A protein surface that mixes nonpolar and charged side chains poses a problem of compensation. Covering the nonpolar groups is favorable, but any charge or backbone amide stripped of water along the way needs a new partner. The target here, a heme-binding protein from a Dehalococcoidia bacterium (possibly one domain of it), presents such a surface across helices, strands and loops. All structures and effects on binding described below are computed by a predictive model, and none has been measured in a laboratory.

The target sequence is: MVGITLLNGMKALEAGFQRARELGIIVAVSVVDARGDLIVSARMDGSLWWWTETSRAKAFASVAYGGMKSGDLMDRSNNPVSQALMHMHQGRIAPQQGAVPLFRGAVLFGAIGTAGGSGAEDEDVSAMAVQSIS

The starting design, a minibinder of 76 residues, is: SIDKDFTELTATASDGKTVAAAAYDDGKSTVYLFDITTGEVEKIEVDNADELEVNFDGYLVTVDFDKKTITIEDAN

Here is the predicted structure of the unmutated complex.
């Protein structure tokens, strides 16, 4: 499977945490492959325990819809198919702002999701993490 | 945080072949992953993380640097 390497996942986590510090927020960041399987995640000192799961669920949503920012999914997720998909995955899909997909050309490599700040701050962190390994 | 400094923590997966080790020192949260049958080694290091999760050898390895625990579970 073509995807984000563990080494690049670690670079992305570091870049995301650096951005969170610049924004003055505490976050969790998760990196998933194109199938939504976890590559690596971490949460900053002082973060809430469930933010790791939320960051992962946002990243999962991003790849599950073919590589969309999870914030762009909010309008598309209020329909029977999307709600059935979320139910089938036992709530592991969070179509809420904070995740950014990684493409190399037209190929989806995975996504990075963040939880802990506002939706826009989370997306900012994820975007910087993606950019660091683009 | 400074209060969670430690130099060694280890756990072995149920197959006896996958080993994880963790350390926190000088603001570095470090995890080592070993497959003792193939000799494969991975090192993961992140600044000031409370928790790190990684998929290795079909296991989900979770390190809590504050509680000083390692959990190894099947990834699927």
């Amino acid at each position: 499977m073509v995807g984000i390497t563990l080494l690049n996942g670690m670079k992305a986590l570091e870049a995301g945490f650096q951005r969170a510090r610049e924004l003055g927020i505490i976050v969790a960041v998760s990196v998933v492959d194109a199938r939504g399987d976890l590559i690596v995640s971490a949460r900053m000192d002082g973060s809430l325990w469930w933010w790791t799961e939320t960051s992962r669920a946002k990243a999962f949503a991003s790849v599950a819809y073919g590589g969309m920012k999870s914030g762009d999914l909010m309008d598309r997720s209020n329909n029977p198919v999307s709600q059935a998909l979320m139910h089938m995955h036992q709530g592991r899909i969070a179509p809420q702002q904070g995740a950014v997909p990684l493409f190399r050309g037209a190929v989806l490599f995975g996504a990075i999701g963040t939880a802990g700040g506002s939706g826009a701050e989370d997306e900012d962190v994820s975007a910087m993490a993606v950019q660091s390994i683009s | 945080s400074i209060d969670k400094d430690f130099t060694e923590l280890t756990a072995t997966a149920s197959d006896g072949k996958t080993v994880a080790a963790a350390a926190y020192d000088d603001g570095k949260s470090t995890v080592y992953l070993f497959d003792i049958t193939t000799g494969e080694v991975e090192k993961i290091e992140v600044d000031n993380a409370d928790e790190l999760e990684v998929n290795f050898d079909g296991y989900l390895v979770t390190v809590d640097f504050d509680k000083k625990t390692i959990t190894i579970e099947d990834a699927n």

Each mutant is made from the current lead, the best design so far, and compared with it. All mutations are in the binder.

N55T alters the binder's fifth strand. The starting design cannot be placed reliably on the target, so N55 has no assignable contacts. Computed binding goes down. The mutant's placement is also uncertain, which leaves no structural explanation.

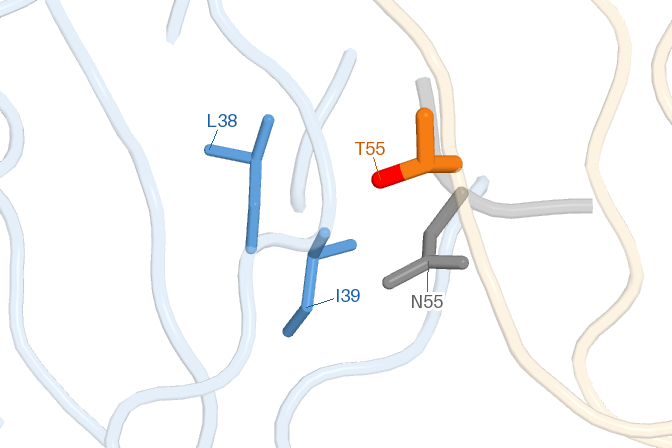
Close-up of N55T, with the old side chain in gray, the new one in orange and target residues L38 and I39 in blue. Here and below, any dashes link polar atoms that lie close in one sampled model; the text counts only contacts that most of the models share.

E51D shortens an acidic side chain on the same strand, again without known partners. This mutant is a poorer predicted binder. It keeps the negative charge and still finds no definite position on the target.

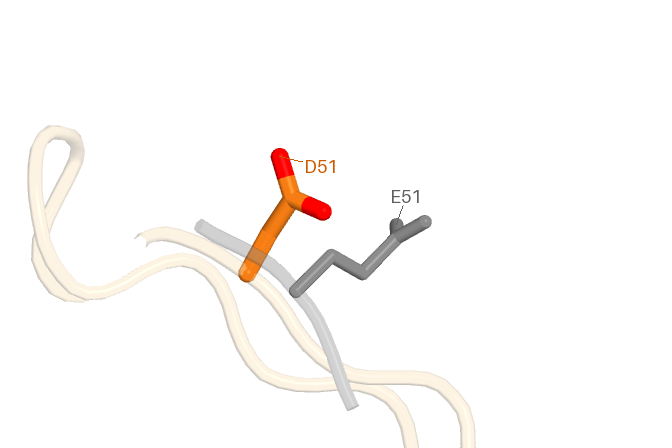
E51D, with the old binder laid onto the new pose and no target residue near enough to draw.

A49D puts a carboxylate in the loop before that strand, replacing an alanine whose contacts are likewise unknown. Computed binding falls. The segment is already rich in acids and may tolerate another poorly, but the complex is too uncertain to show this.

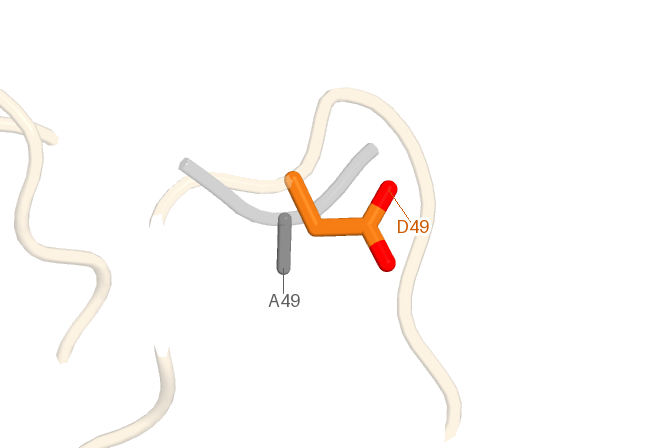
A49D, shown by overlaying the old binder on the new pose, with no target residue in drawing range.

L52F enlarges a nonpolar residue of the fifth strand, for which no contacts can be assigned. The result is a poorer predicted binder, so the starting design remains the current lead. The aromatic ring brings no dependable binding geometry to interpret.

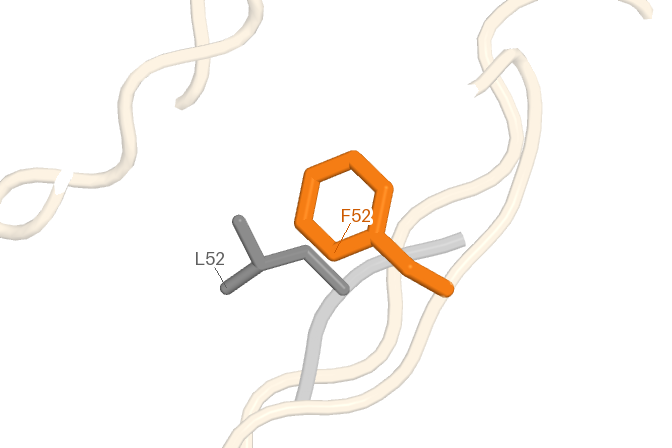
L52F, with the old binder superimposed on the new pose and no target residue close enough to appear.

D50A removes a carboxylate, also without a defined partner, from the start of the fifth strand. Computed binding goes up sharply, and the mutant becomes the current lead. The complex now has a credible arrangement, in which binder A50 rests against target R43 and the two share a backbone hydrogen bond, as paired strands do. An aspartate might seem the natural match for arginine, but alanine is cheaper to dehydrate and probably lets the backbones approach more easily.

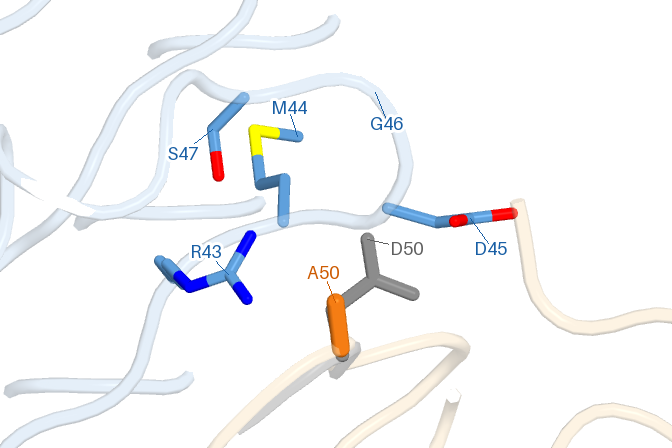
D50A beside target residues R43, M44, D45, G46 and S47.

I2D and E53Q are made together. Binder I2 lies against target D45 and bonds to it through the backbone, while E53 has backbone and side-chain hydrogen bonds with target S41 and a salt bridge with target R56. Computed binding is essentially unchanged, and neither mutation is kept. D2 has no stable contact, and Q53 retains the S41 bonds without the salt bridge. Binder K4 gains a salt bridge with target D45, so the lost contacts may be either minor or compensated.

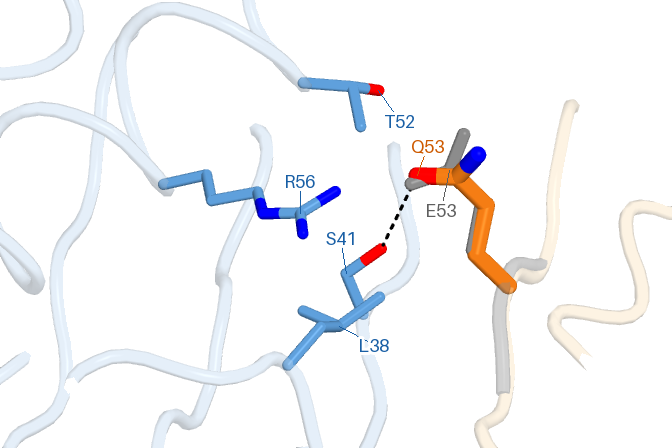
E53Q with target residues L38, S41, T52 and R56.

V46L lengthens a side chain on the fourth strand that touches target F17. Predicted binding stays level, and the current lead keeps its valine. The leucine meets target L13 and E14 instead of F17, and binder E51 loses a hydrogen bond to target T52. One patch of helix contact appears to be traded for another of similar worth.

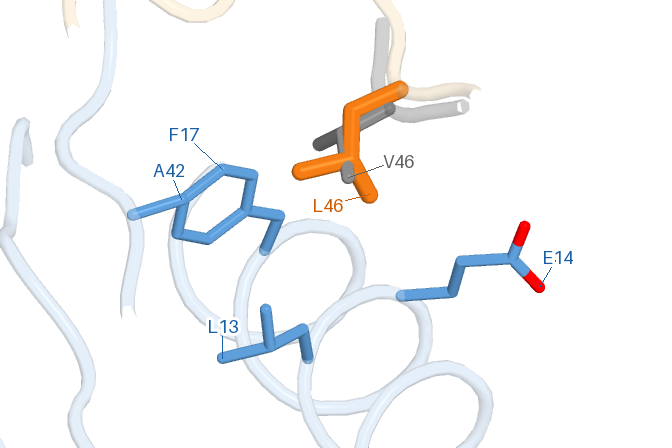
V46L with target residues L13, E14, F17 and A42.

A49Y replaces a loop alanine that only grazes target F17, A42, R43, M44 and D45. The mutant is a much poorer predicted binder. The tyrosine hydrogen-bonds to target E14 and lies against F17 and A42, and binder N55 gains contact with target I39. However, binder V46 leaves target F17, binder V54 leaves target V40, and binder E53 loses a hydrogen bond to target S41. The ring probably wedges into a space suited to a small residue and disturbs the surrounding fit.

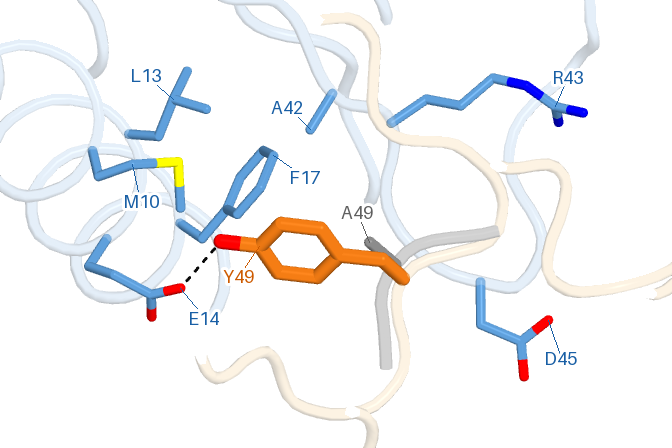
A49Y among target residues M10, L13, E14, F17, A42, R43 and D45.

D66E extends a loop aspartate that sits near the like charge of target D45. Computed binding goes up, and the mutation joins D50A in the current lead. E66 is still close to D45 but now forms a salt bridge with target R43. Since the charge is the same, the likely benefit is the reach of one extra methylene.

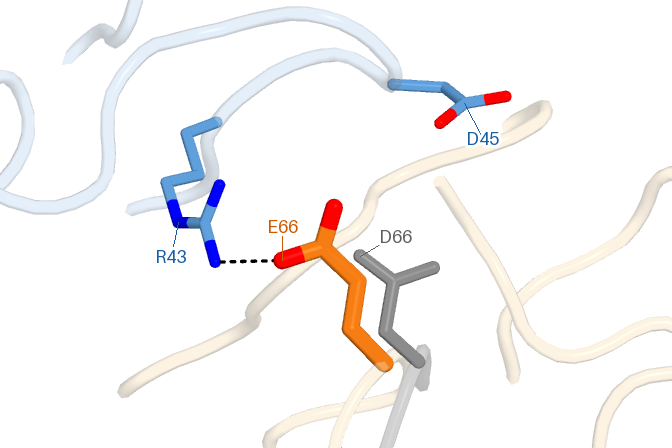
D66E with target residues R43 and D45.

N48G removes the side chain of a loop residue whose backbone hydrogen-bonds to that of target D45. Computed binding drops steeply, and the binder can no longer be placed with confidence. Glycine allows many more backbone conformations, so it may loosen the loop that leads into the pairing strand.

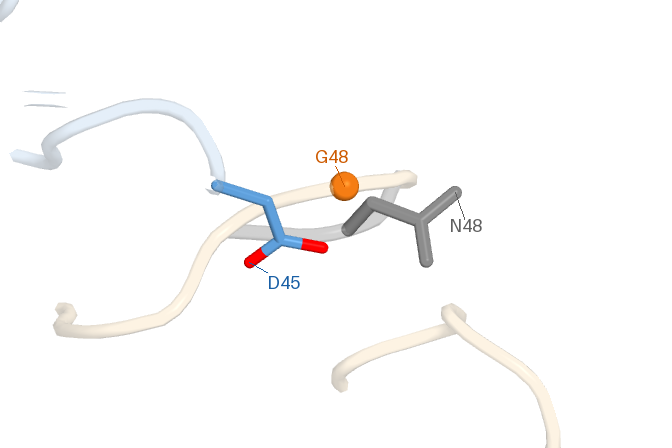
N48G with target residue D45.

N48D changes the same backbone partner of target D45, this time alongside D64S, at a sixth-strand position in slight contact with target R43. The double mutant is a poorer predicted binder. D48 keeps the backbone bond and S64 has no lasting contact, while binder E51 loses its bond to target T52 and binder L52 parts from target A42. Repulsion between binder D48 and target D45 is plausible, but so is a cost of removing an acid near R43, and the two cannot be separated.

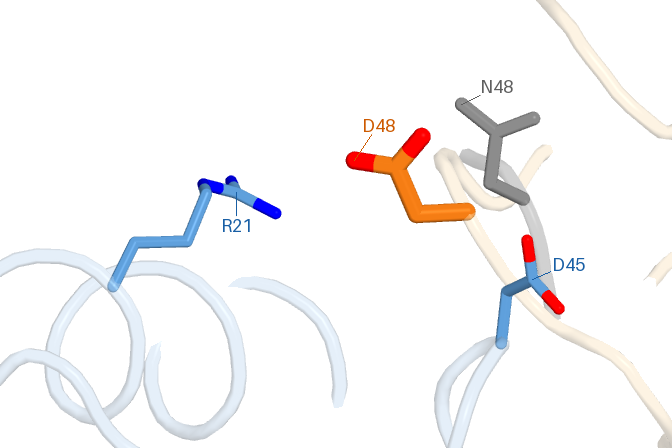
N48D with target residues R21 and D45.

V46L is next paired with E51S. Binder V46 touches target F17, while E51 engages target R43 through backbone pairing, packing and a salt bridge, and also hydrogen-bonds to target T52. Computed binding hardly moves, and the pair is not retained. L46 covers target M10, L13 and E14. S51 gives up the salt bridge and the T52 bond but keeps the backbone bond and packing with R43, adding a hydrogen bond to it. The charge at position 51 seems dispensable, unless the leucine masks its loss.

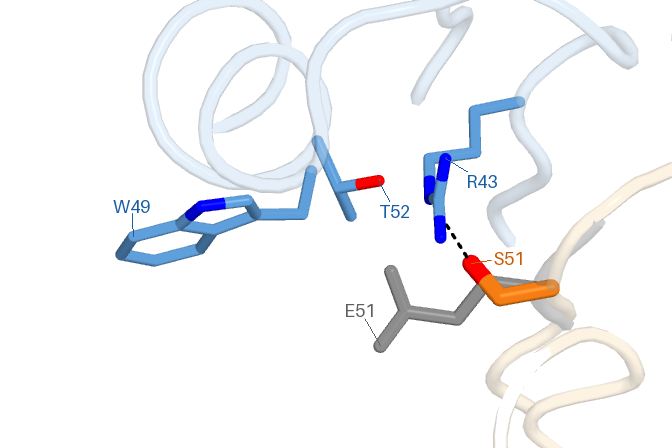
E51S with target residues R43, W49 and T52.

E42M substitutes a nonpolar chain for a fourth-strand glutamate that leans on target L6. The mutant is neither a better nor a poorer predicted binder and is set aside. The methionine reaches target L6, L7 and M10, and binder N55 gains contact with target I39, but binder I44 loses target L6. Neighboring binder side chains may simply be competing for the same surface.

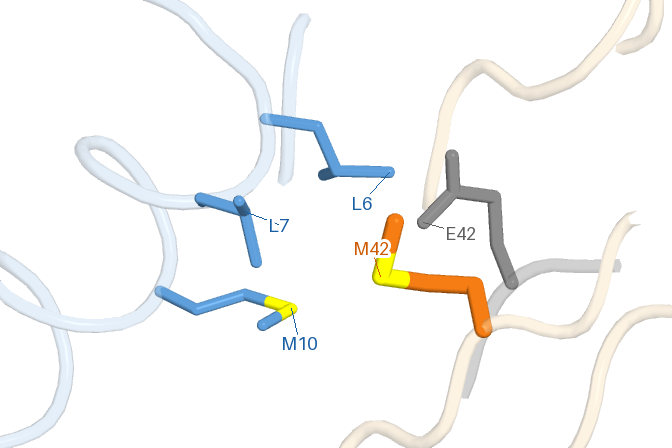
E42M with target residues L6, L7 and M10.

I44L and V46L together alter two fourth-strand residues, the first resting on target L6 and M10 and the second on target F17. This mutant is a better predicted binder, and both leucines enter the current lead. L44 keeps the same partners, while L46 spans target M10, L13, E14 and F17. The backbone of binder D47 gains a hydrogen bond to target R21 and binder L52 reaches target M10, although binder E51 loses its bond to target T52. Because V46L brings no gain in earlier mutants, the leucines may fit the helix cooperatively, but I44L is untested alone and could account for the effect.

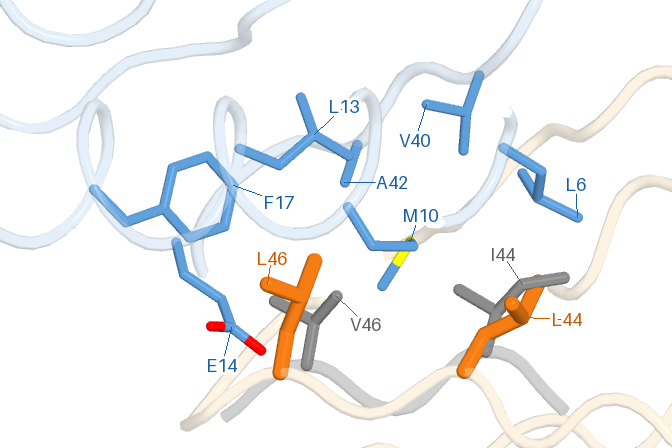
I44L and V46L with target residues L6, M10, L13, E14, F17, V40 and A42.

L60R introduces a positive charge on the sixth strand, where leucine just brushes target L38. No appreciable change in computed binding follows, and the leucine stays. R60 lies near the like charge of target R56, perhaps with enough water around it to soften the repulsion.

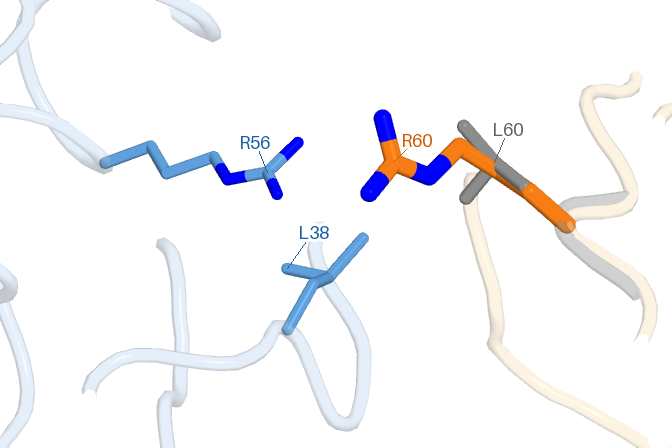
L60R with target residues L38 and R56.

I2P and D3N modify the binder's amino terminus, where the backbone of I2 bonds to target D45 and D3 has no regular partner. Computed binding holds steady, so the current lead is unchanged. P2 now lies against D45 and N3 hydrogen-bonds to it. The same target residue gains hydrogen bonds from binder Y24 and the A50 backbone, as well as contact with binder N48. These added polar interactions may do little more than replace bonds to water.

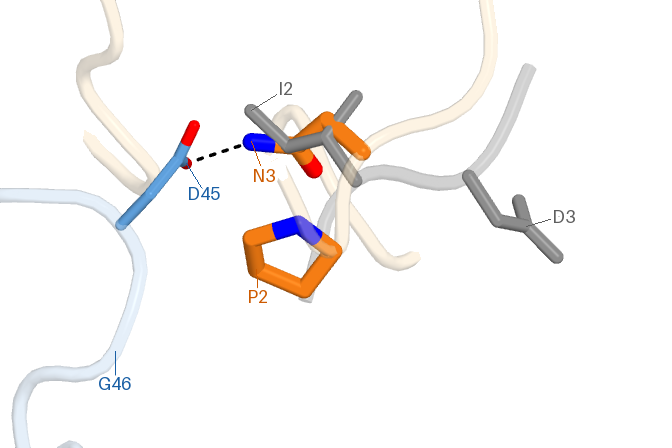
I2P and D3N with target residues D45 and G46.

V54A trims a fifth-strand side chain that sits against target L6 and V40. The mutant is a comparable predicted binder and is not carried forward. A54 only skims target L6, I39 and V40, while binder N55 gains packing with I39. A small local adjustment may make up for the missing methyl groups.

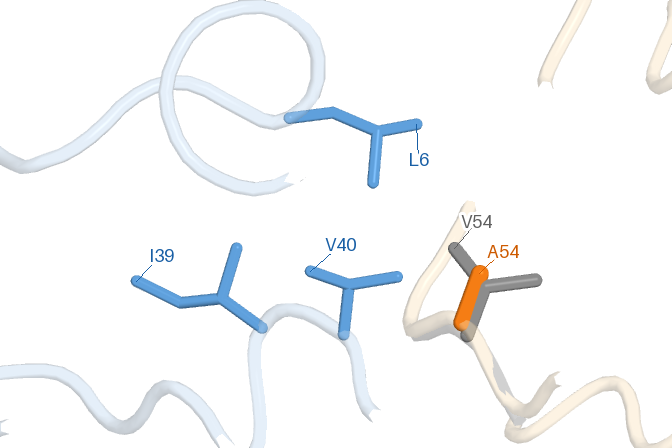
V54A with target residues L6, I39 and V40.

The best design overall carries I44L, V46L, D50A and D66E. It is a far better predicted binder than the starting design, and its interface is modelled with confidence.

Its sequence is: SIDKDFTELTATASDGKTVAAAAYDDGKSTVYLFDITTGEVEKLELDNAAELEVNFDGYLVTVDFEKKTITIEDAN

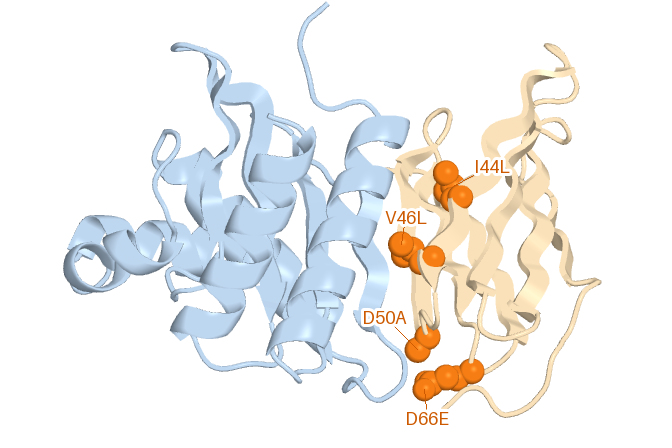
The whole final complex, with the target in pale blue, the binder in pale orange and the side chains that differ from the start as orange spheres.

The predictions favor a binder that pairs its backbone with the target's strand and the adjoining loop. Binder N48 pairs with target D45, A50 and E51 with target R43, E53 with target S41, and N55 with target I39. This segment does best with small, uncharged residues at positions 49 and 50 and with asparagine at 48. Positions 51 and 53 accept neutral polar side chains that preserve the backbone bonds, at least in the double mutants examined.

Beside this pairing, the predictions favor aliphatic side chains over the target's nonpolar patch. Leucines at binder positions 44 and 46 together cover target L6, M10, L13 and F17, and binder L52 meets target M10 and V40, while position 54 accepts either valine or alanine. Position 66 benefits from an acid long enough to reach target R43. The choices to avoid are aspartate at 50, a bulky ring at 49 and glycine at 48, with weaker evidence against further acids in that loop. Extra contacts at the binder's amino terminus or at position 42 bring no predicted gain.